# Substitutions in a minibinder against a RING-type E3 ubiquitin transferase

The target is a RING-type E3 ubiquitin transferase from Brassicaceae.

Target sequence: MNTLQVIYHVKGRNLSPSEGLTNSVLIIVDTRSVEIIENPTTRQRTLTGRSTPTTRSFPIIFCFRSVSHDHIHSLLHNQLSTSHRWLCVDLASEISTAATMLGFGRNGIHLTIVVKITYETVVVMSNDEGLSKRAALLRMVLLGKIGREELKSLKMETEPCSICLENLSGSKPGSCATRMTCSHVFHDLCLLEWLKRKNTCPLCRTVLYDP

Starting binder sequence: VPPLTSISSAVFRRAIRGLREIPGLEDVDADDVLGIRIVGNVLVVTLQRPDDPDNPIVVVVPYDPDEPDDD

Predicted complex (target, then binder):
Amino acid sequence: MNTLQVIYHVKGRNLSPSEGLTNSVLIIVDTRSVEIIENPTTRQRTLTGRSTPTTRSFPIIFCFRSVSHDHIHSLLHNQLSTSHRWLCVDLASEISTAATMLGFGRNGIHLTIVVKITYETVVVMSNDEGLSKRAALLRMVLLGKIGREELKSLKMETEPCSICLENLSGSKPGSCATRMTCSHVFHDLCLLEWLKRKNTCPLCRTVLYDP
Amino acid sequence: VPPLTSISSAVFRRAIRGLREIPGLEDVDADDVLGIRIVGNVLVVTLQRPDDPDNPIVVVVPYDPDEPDDD
């Protein structure tokens, strides 16, 4: 089963007086495929599989004279290929908003928009079958994640991760807390590394997945 | 046309902001973001790993749908 996601990444700057007064936008379309793993019970799509390399389009460049959605939409409709015209409404909104936020009318504006199109192949995995060890480990850790505010409300911010011995709310790079079905809490990265070697909770030895 | 989910630049900026509040992700490359899904009060962000680009990871950041968009 396939789905489509589009992400708009917009960068903008004001031009200096020496760079001129022209308002311009450069649009690049990046296309990629990603496997999305759906939990068949909860219907949540919180795990990923493999991805392909990104394919980048030739850039589309044009100038605009106002932040009017209709003006920009008309320009987009004329510049985009037939296969990309479905982007017009969203792109017109993104350009208008970005130009307004930069103070349109003062100096020239240059916008760069990367449109990230992701073709998602949805894989429905049985809890009883078919989950790769990697997917099962990532699913387990992701579903148990708790944020810093939740960690604080649980009064666990000073409690050490039993794997690395640093505080659960500490400054460990890339770390978030995750709670297992046995209710014990660890850093997500520490637990992922542990689960590659052991299928039991580091603290209580409860079996968390079958090898 | 497959079913479509669109993620605006405003939501993208909130995801990047949330990611950069996580220790070790302060300098996350916005170009490494492959996907963003809104699930209740969280954004589920799919990130490309620079040293293993075929095997992305998922990071979860807080999301308040009632919060006004950032400027």
């Amino acid at each position: 089963m396939n789905t489509l996601q589009v992400i708009y990444h917009v960068k903008g700057r004001n031009l200096s007086p020496s760079e001129g007064l022209t308002n311009s936008v450069l649009i690049i379309v990046d296309t990629r495929s990603v496997e999305i793993i759906e939990n068949p019970t909860t219907r949540q799509r919180t795990l990923t599989g493999r991805s392909t390399p990104t394919t980048r389009s030739f850039p589309i460049i044009f100038c605009f004279r106002s932040v009017s959605h209709d003006h920009i939409h008309s320009l987009l409709h004329n510049q985009l290929s037939t296969s990309h015209r479905w982007l017009c409404v969203d792109l017109a909104s993104e350009i208008s908003t970005a130009a307004t936020m930069l103070g349109f009318g003062r100096n020239g504006i240059h916008l760069t928009i990367v449109v990230k199109i992701t073709y998602e192949t949805v894989v429905v995995m049985s809890n009883d079958e078919g989950l790769s060890k990697r997917a099962a480990l990532l699913r387990m850790v992701l579903l148990g994640k708790i944020g810093r505010e939740e960690l604080k409300s649980l009064k666990m911010e000073t409690e050490p991760c039993s794997i690395c011995l640093e505080n659960l709310s500490g400054s460990k790079p890339g770390s978030c807390a995750t709670r297992m079905t046995c209710s014990h809490v660890f850093h997500d990265l520490c637990l992922l590394e542990w689960l590659k070697r052991k299928n039991t909770c580091p603290l209580c030895r409860t079996v968390l997945y079958d090898p | 046309v497959p079913p479509l989910t669109s993620i605006s630049s405003a939501v993208f900026r909130r995801a990047i902001r949330g990611l950069r509040e996580i220790p070790g992700l302060e300098d996350v490359d916005a170009d490494d973001v492959l996907g963003i899904r809104i699930v209740g009060n969280v954004l589920v962000v799919t990130l490309q790993r620079p040293d293993d680009p075929d095997n992305p990871i998922v990071v979860v950041v807080p999301y308040d749908p009632d919060e006004p968009d950032d400027d």

Every structure and outcome here comes from a computer prediction, and none has been measured in the laboratory.

## Step 1: V1M/D54L

The starting binder, our first template, has no reliable placement on the target, so its loop residues Val1 and Asp54 have no assignable partners. With methionine and leucine in their places, the variant scores below the template and is dropped. Its placement is also uncertain, leaving no contacts to explain the loss.

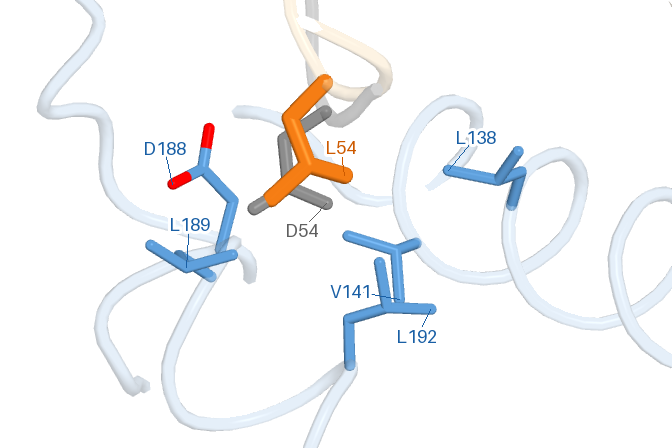
Overlay of D54L near target Leu138, Val141 and Leu189, with the old side chain gray, the new one orange and target residues blue. Only one of the repeated predictions is pictured each time, with dashes for its possible hydrogen bonds; only those that persist from model to model count as bonds in the text.

## Step 2: F12L/I16L

Leucines replace Phe12 and Ile16 in the binder's first helix, whose contacts are likewise undefined. The calculation favors the pair, and this variant becomes the template.

The binder now has a definite pose, with its Leu12 against target Ile7 and His9 and its Leu16 making no lasting target contact. Leucine may fit this patch of strand better than a bulky ring, though either substitution could be responsible.

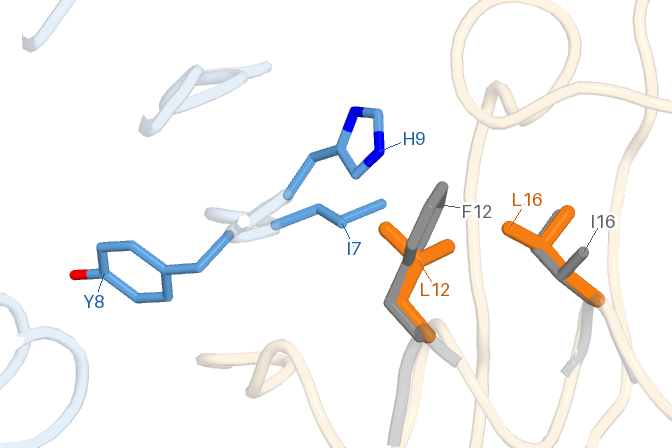
Overlay of F12L/I16L with target Ile7, Tyr8 and His9.

## Step 3: P2I/I36L

Binder Pro2 rests on target Thr3, and binder Ile36 makes a backbone hydrogen bond to target Gln5. Changing them to isoleucine and leucine brings a large predicted loss, and the template stays. The variant cannot be placed reliably, perhaps because proline stiffens the N-terminus or because β-branched isoleucine supports the second strand.

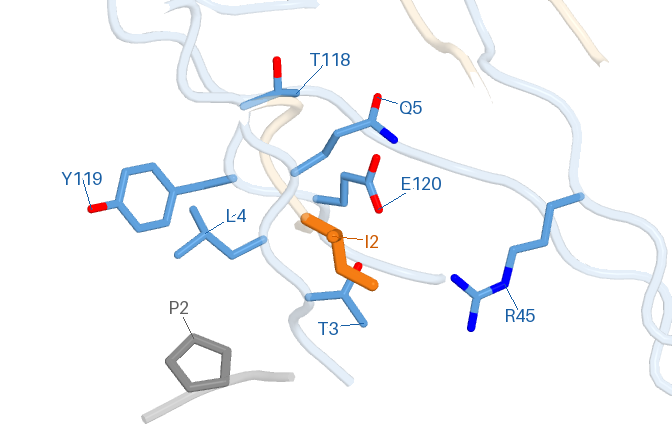
Overlay of P2I near target Thr3, Leu4 and Gln5.

## Step 4: S9F/L34F/D54E

Binder Ser9 pairs its backbone with target Tyr8, touches Val10 and hydrogen-bonds to Glu94. Binder Leu34 grazes target Gln5, Arg32, Leu47 and Thr118, while binder Asp54 forms a salt bridge with target Arg50. Substituting two phenylalanines and a glutamate is expected to reduce affinity sharply, so none is kept.

No dependable pose remains. A ring at position 9 would remove the hydroxyl and could crowd a polar site, although the other changes may contribute.

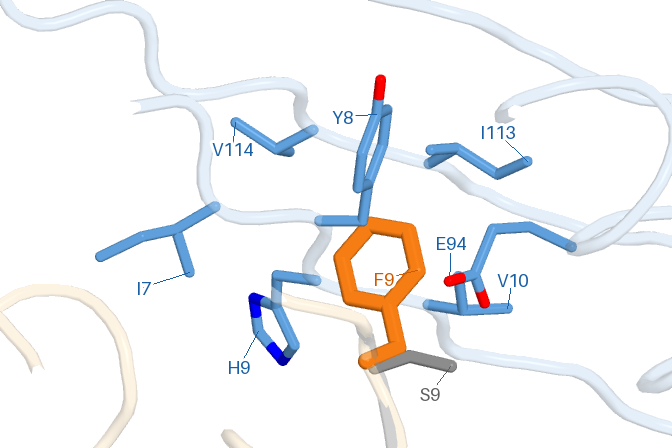
Overlay of S9F among target Tyr8, Val10 and Glu94.

## Step 5: V1M

Binder Val1, which has no consistent target partner, now changes to methionine alone. This is predicted to be helpful, and Met1 joins the template.

The new side chain lies against Trp86 on a target helix. Longer and more flexible than valine, methionine probably reaches an aromatic surface that was out of range.

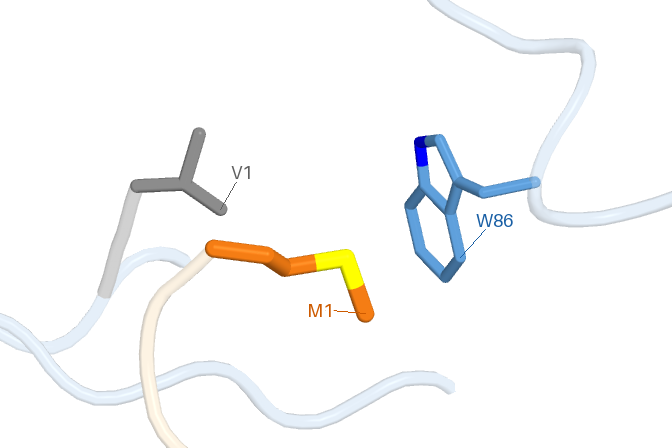
V1M beside target Trp86.

## Step 6: R37K/D54L

In this template, Arg37 on the binder's second strand has no stable target contact, and binder Asp54 only brushes target Gly49. The lysine and leucine variant scores far below the template and is set aside. Its binding mode becomes uncertain, which such sparse contacts do not explain.

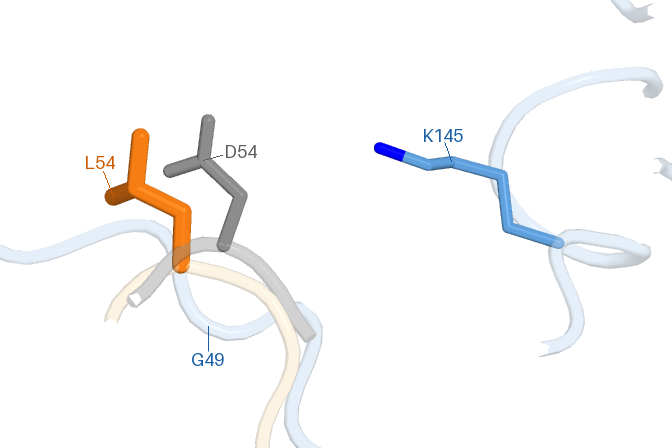
Overlay of D54L with target Gly49 and Lys145.

## Step 7: I7R/I36V

Binder Ile7 pairs its backbone with target Val6 and Tyr8 and packs against target Gln5 and Ile7, while binder Ile36 bonds to that same glutamine. Arginine and valine at these positions are strongly disfavored by the calculation and are rejected.

The model finds no convincing pose. A long, charged side chain may disrupt packing across the paired strands, but its effect cannot be separated from that of I36V.

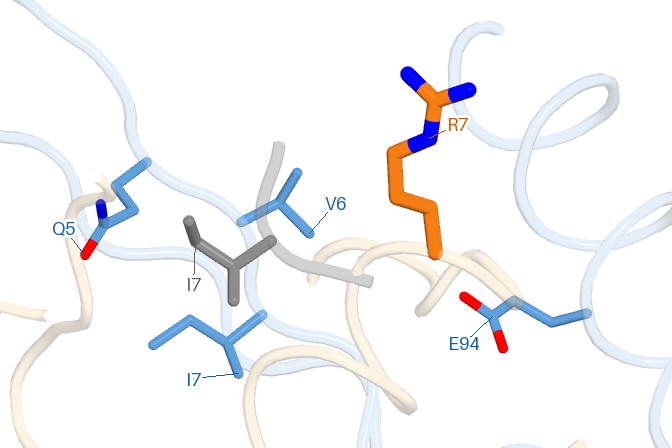
Overlay of I7R with target Gln5, Val6, Ile7 and Glu94.

## Step 8: D54L

Binder Asp54, in glancing contact with target Gly49, becomes leucine with no other change. The substitution is predicted to be very harmful, so the template keeps aspartate.

D54L alone is enough to unsettle the pose, so the loss in step 6 need not come from R37K. In this sequence, aspartate may help shape the loop or complement nearby positive charge.

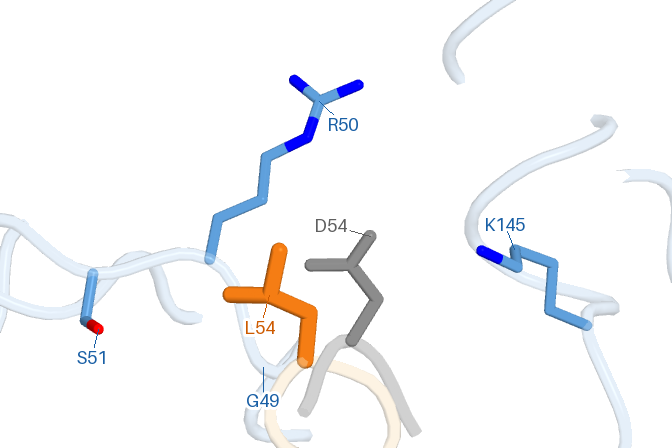
Overlay of D54L near target Gly49, Arg50, Ser51 and Lys145.

## Step 9: L34V/G35K

On the binder's second strand, Leu34 leans on target Arg32, and binder Gly35 skims target Gln5 and Ile7. Valine and lysine here produce a steep predicted loss and are discarded. The binder's position is no longer clear: lysine may need room that glycine leaves free, or valine may be too short to replace leucine.

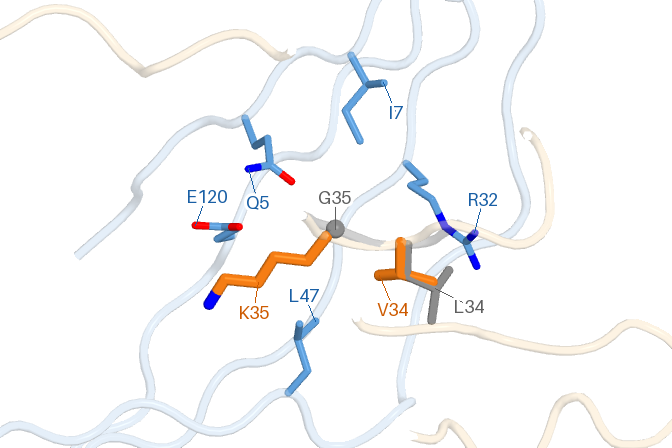
Overlay of L34V/G35K with target Gln5, Ile7, Arg32 and Leu47.

## Step 10: I7Y

Tyrosine replaces binder Ile7, which lies along the target strand from Gln5 to Tyr8. The variant scores far below the template, which is retained.

This single change leaves no trustworthy pose. Tyrosine can make the same backbone hydrogen bonds, so the site probably depends on isoleucine's compact, nonpolar shape.

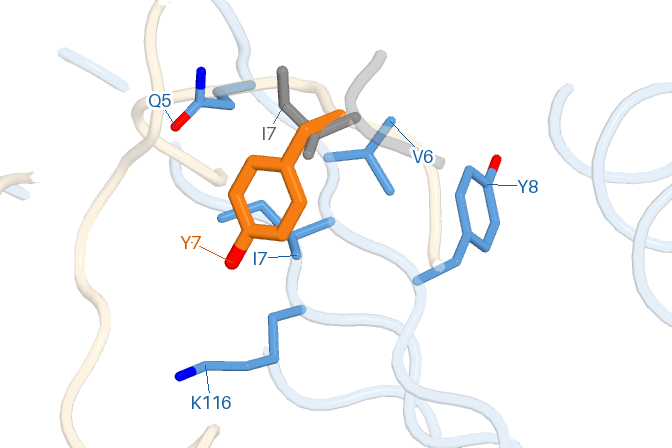
Overlay of I7Y with target Gln5 through Tyr8 and Lys116.

## Step 11: A10S

Ala10, in the binder's first helix, has no persistent target contact. Serine is predicted to be harmless but offers no clear gain, so alanine stays. The added hydroxyl finds no steady target partner, which likely explains the tie.

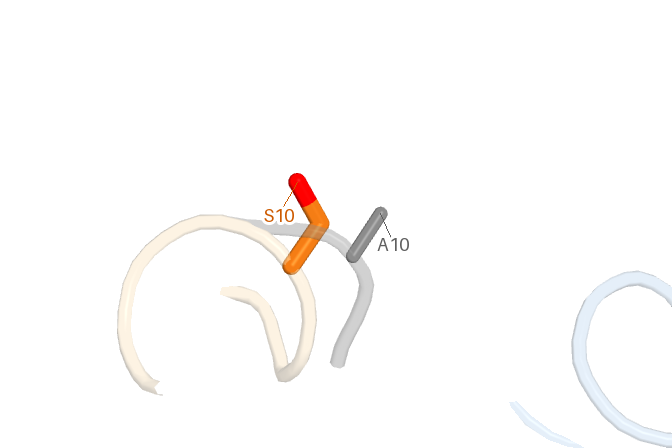
A10S, with no target residue near enough to draw.

## Step 12: A10S/R37K/D54L

Of binder Ala10, Arg37 and Asp54, only the last touches the target, lightly, at Gly49. The combined substitutions are expected to reduce affinity greatly and are not adopted. The pose is again unresolved, consistent with the effect of D54L alone on this template.

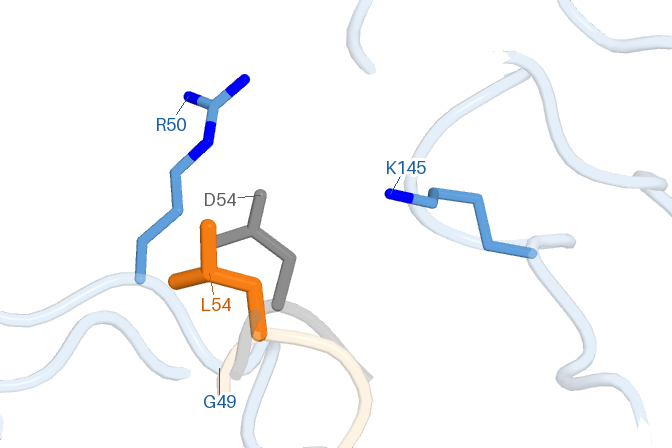
Overlay of D54L beside target Gly49, Arg50 and Lys145.

## Step 13: S8V/I36S

Binder Ser8 sits at the fringe of target Tyr8 and Glu94, and binder Ile36 holds its backbone bond to target Gln5. The calculation heavily disfavors valine and serine here, and the template stands.

No reliable complex emerges. Serine might weaken the strand's hydrophobic support, but position 36 has only changed alongside other residues, so its role is uncertain.

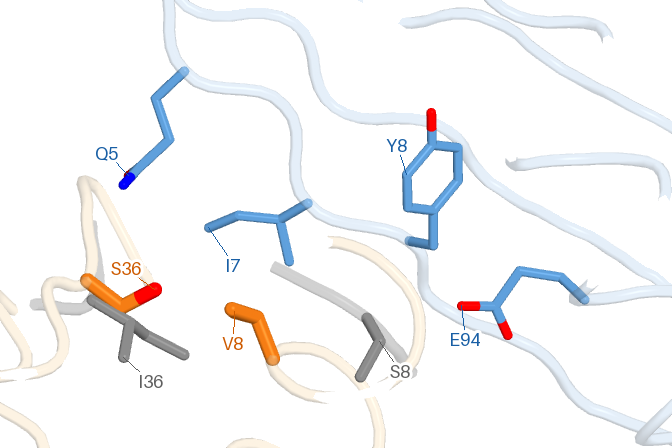
Overlay of S8V/I36S with target Gln5, Ile7, Tyr8 and Glu94.

## Step 14: M1Q/S6L/G35F

Binder Met1 covers target Trp86, binder Ser6 hydrogen-bonds to target Asp90, and binder Gly35 just reaches target Gln5 and Ile7. With glutamine, leucine and phenylalanine, the design scores below the template and is not carried forward.

Binder Gln1 loses the tryptophan contact, binder Leu6 rests on target Val6 and Asp90, and binder Phe35 meets target Gln5. Nearby, binder Pro3 gains contact with target Thr3, while binder Leu4 leaves target Val6. The new packing apparently fails to repay the lost hydrogen bond and hydrophobic contacts.

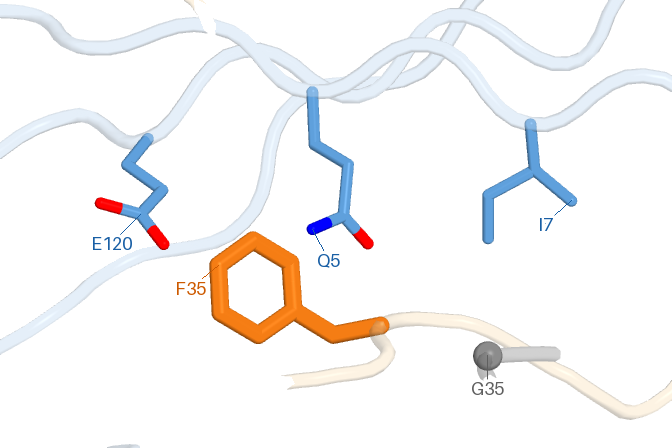
G35F with target Gln5, Ile7 and Glu120.

## Step 15: I22V

Ile22 lies in a binder loop with no regular target partner. Trimming it to valine scores about level with the template, which remains unchanged. Valine also stays off the interface, so the missing methyl group probably matters little.

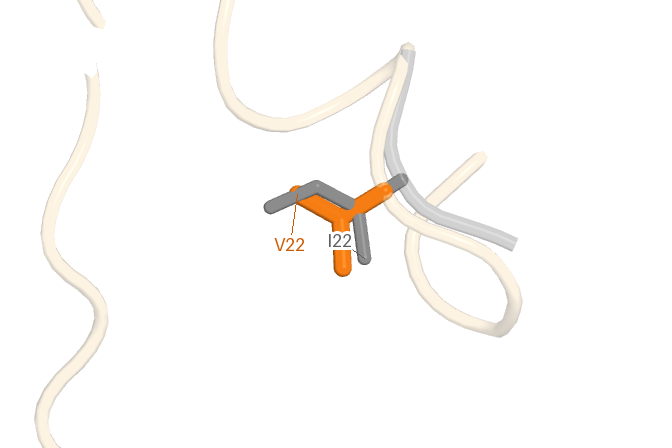
Overlay of I22V, with no target residue within drawing range.

## Step 16: I7L/L12G

Binder Ile7 pairs with the target strand, and binder Leu12 sits against target Ile7 and His9. Leucine and glycine in their places are predicted to be severely harmful, and neither is kept.

The model cannot settle on a pose. Glycine removes a packing side chain and tends to destabilize helices, while leucine's different branching may also fit poorly at position 7.

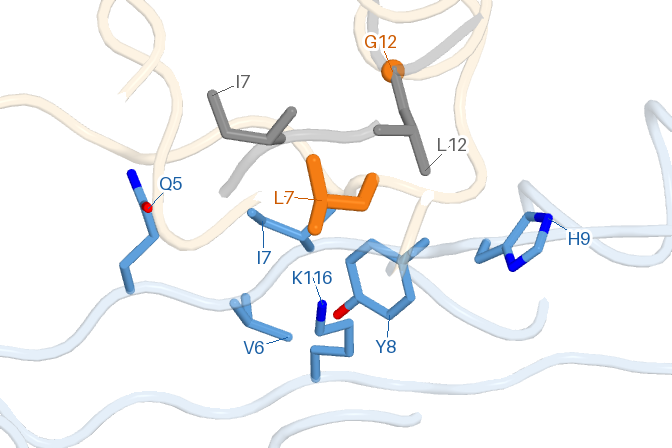
Overlay of I7L/L12G with target Gln5 through His9 and Lys116.

## Step 17: V42E/D54L/I57R

Val42 and Ile57, on the binder's third and fourth strands, lack steady target contacts, and binder Asp54 grazes target Gly49. Introducing Glu42, Leu54 and Arg57 is expected to enhance affinity, and the variant becomes the template.

Binder Leu54 now packs against target Leu47 and pairs backbones with it, while binder Thr46 loses its contact with that residue. Binder Glu42 and Arg57 make no sustained target contact. Since D54L alone is a large predicted loss, one or both charged residues presumably help the loop adopt this arrangement, though the contacts do not show how.

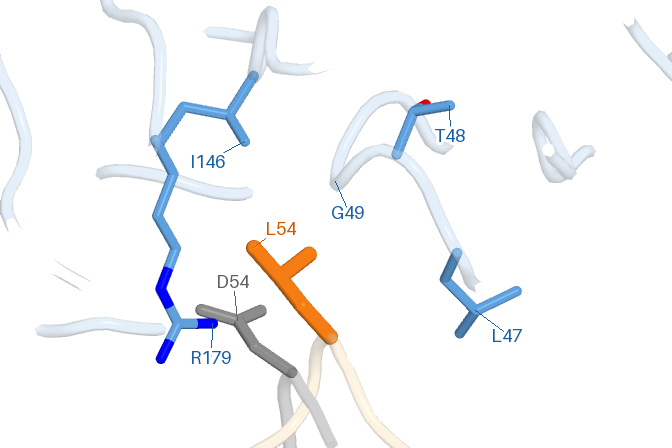
Overlay of D54L with target Leu47, Thr48 and Gly49.

## The resulting design

The best design carries V1M/F12L/I16L/V42E/D54L/I57R. It scores far above the start and has a confidently predicted interface.

Final binder sequence: MPPLTSISSAVLRRALRGLREIPGLEDVDADDVLGIRIVGNELVVTLQRPDDPLNPRVVVVPYDPDEPDDD

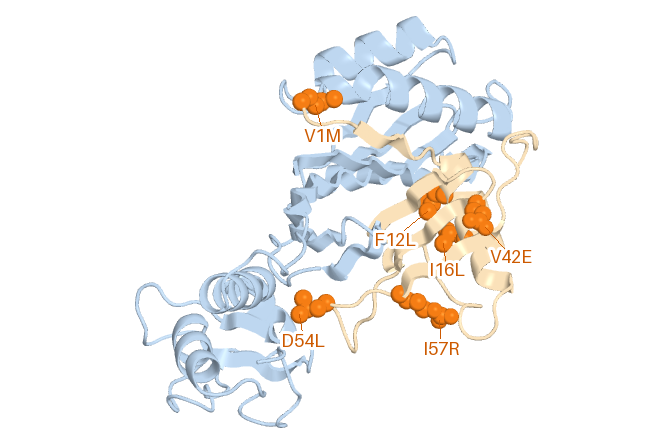
The whole complex, with the target pale blue, the binder pale orange and the side chains that differ from the start as orange spheres.

## What this target wants from a binder

The predictions favor backbone pairing along the target's N-terminal strand, with binder Pro3, Thr5, Ile7 and Ser9 bonding to target Leu4, Val6 and Tyr8. Nonpolar side chains flank this pairing: binder Met1 and Leu4 on target Trp86, binder Pro2 on target Asn2 and Thr3, and binder Ile7 and Leu12 on target Ile7. Small hydroxyl side chains appear to suit binder positions 6 and 9, where they bond to target Asp90 and Glu94.

Farther along, binder Asp31 forms a salt bridge with target Lys116, and binder Ala30, Leu34 and Ile36 make backbone hydrogen bonds to target Lys116, Arg32 and Gln5, respectively. Binder Leu54 engages target Leu47, but among these variants it is favored only together with V42E/I57R.

The calculation argues most directly against tyrosine at binder position 7 and against D54L alone. Combined substitutions also suggest avoiding arginine at 7, bulky residues at 6, 9 and 35, glycine at 12, and replacements for Ile36. Conservative changes away from the interface, at 10 and 22, are predicted to make little difference.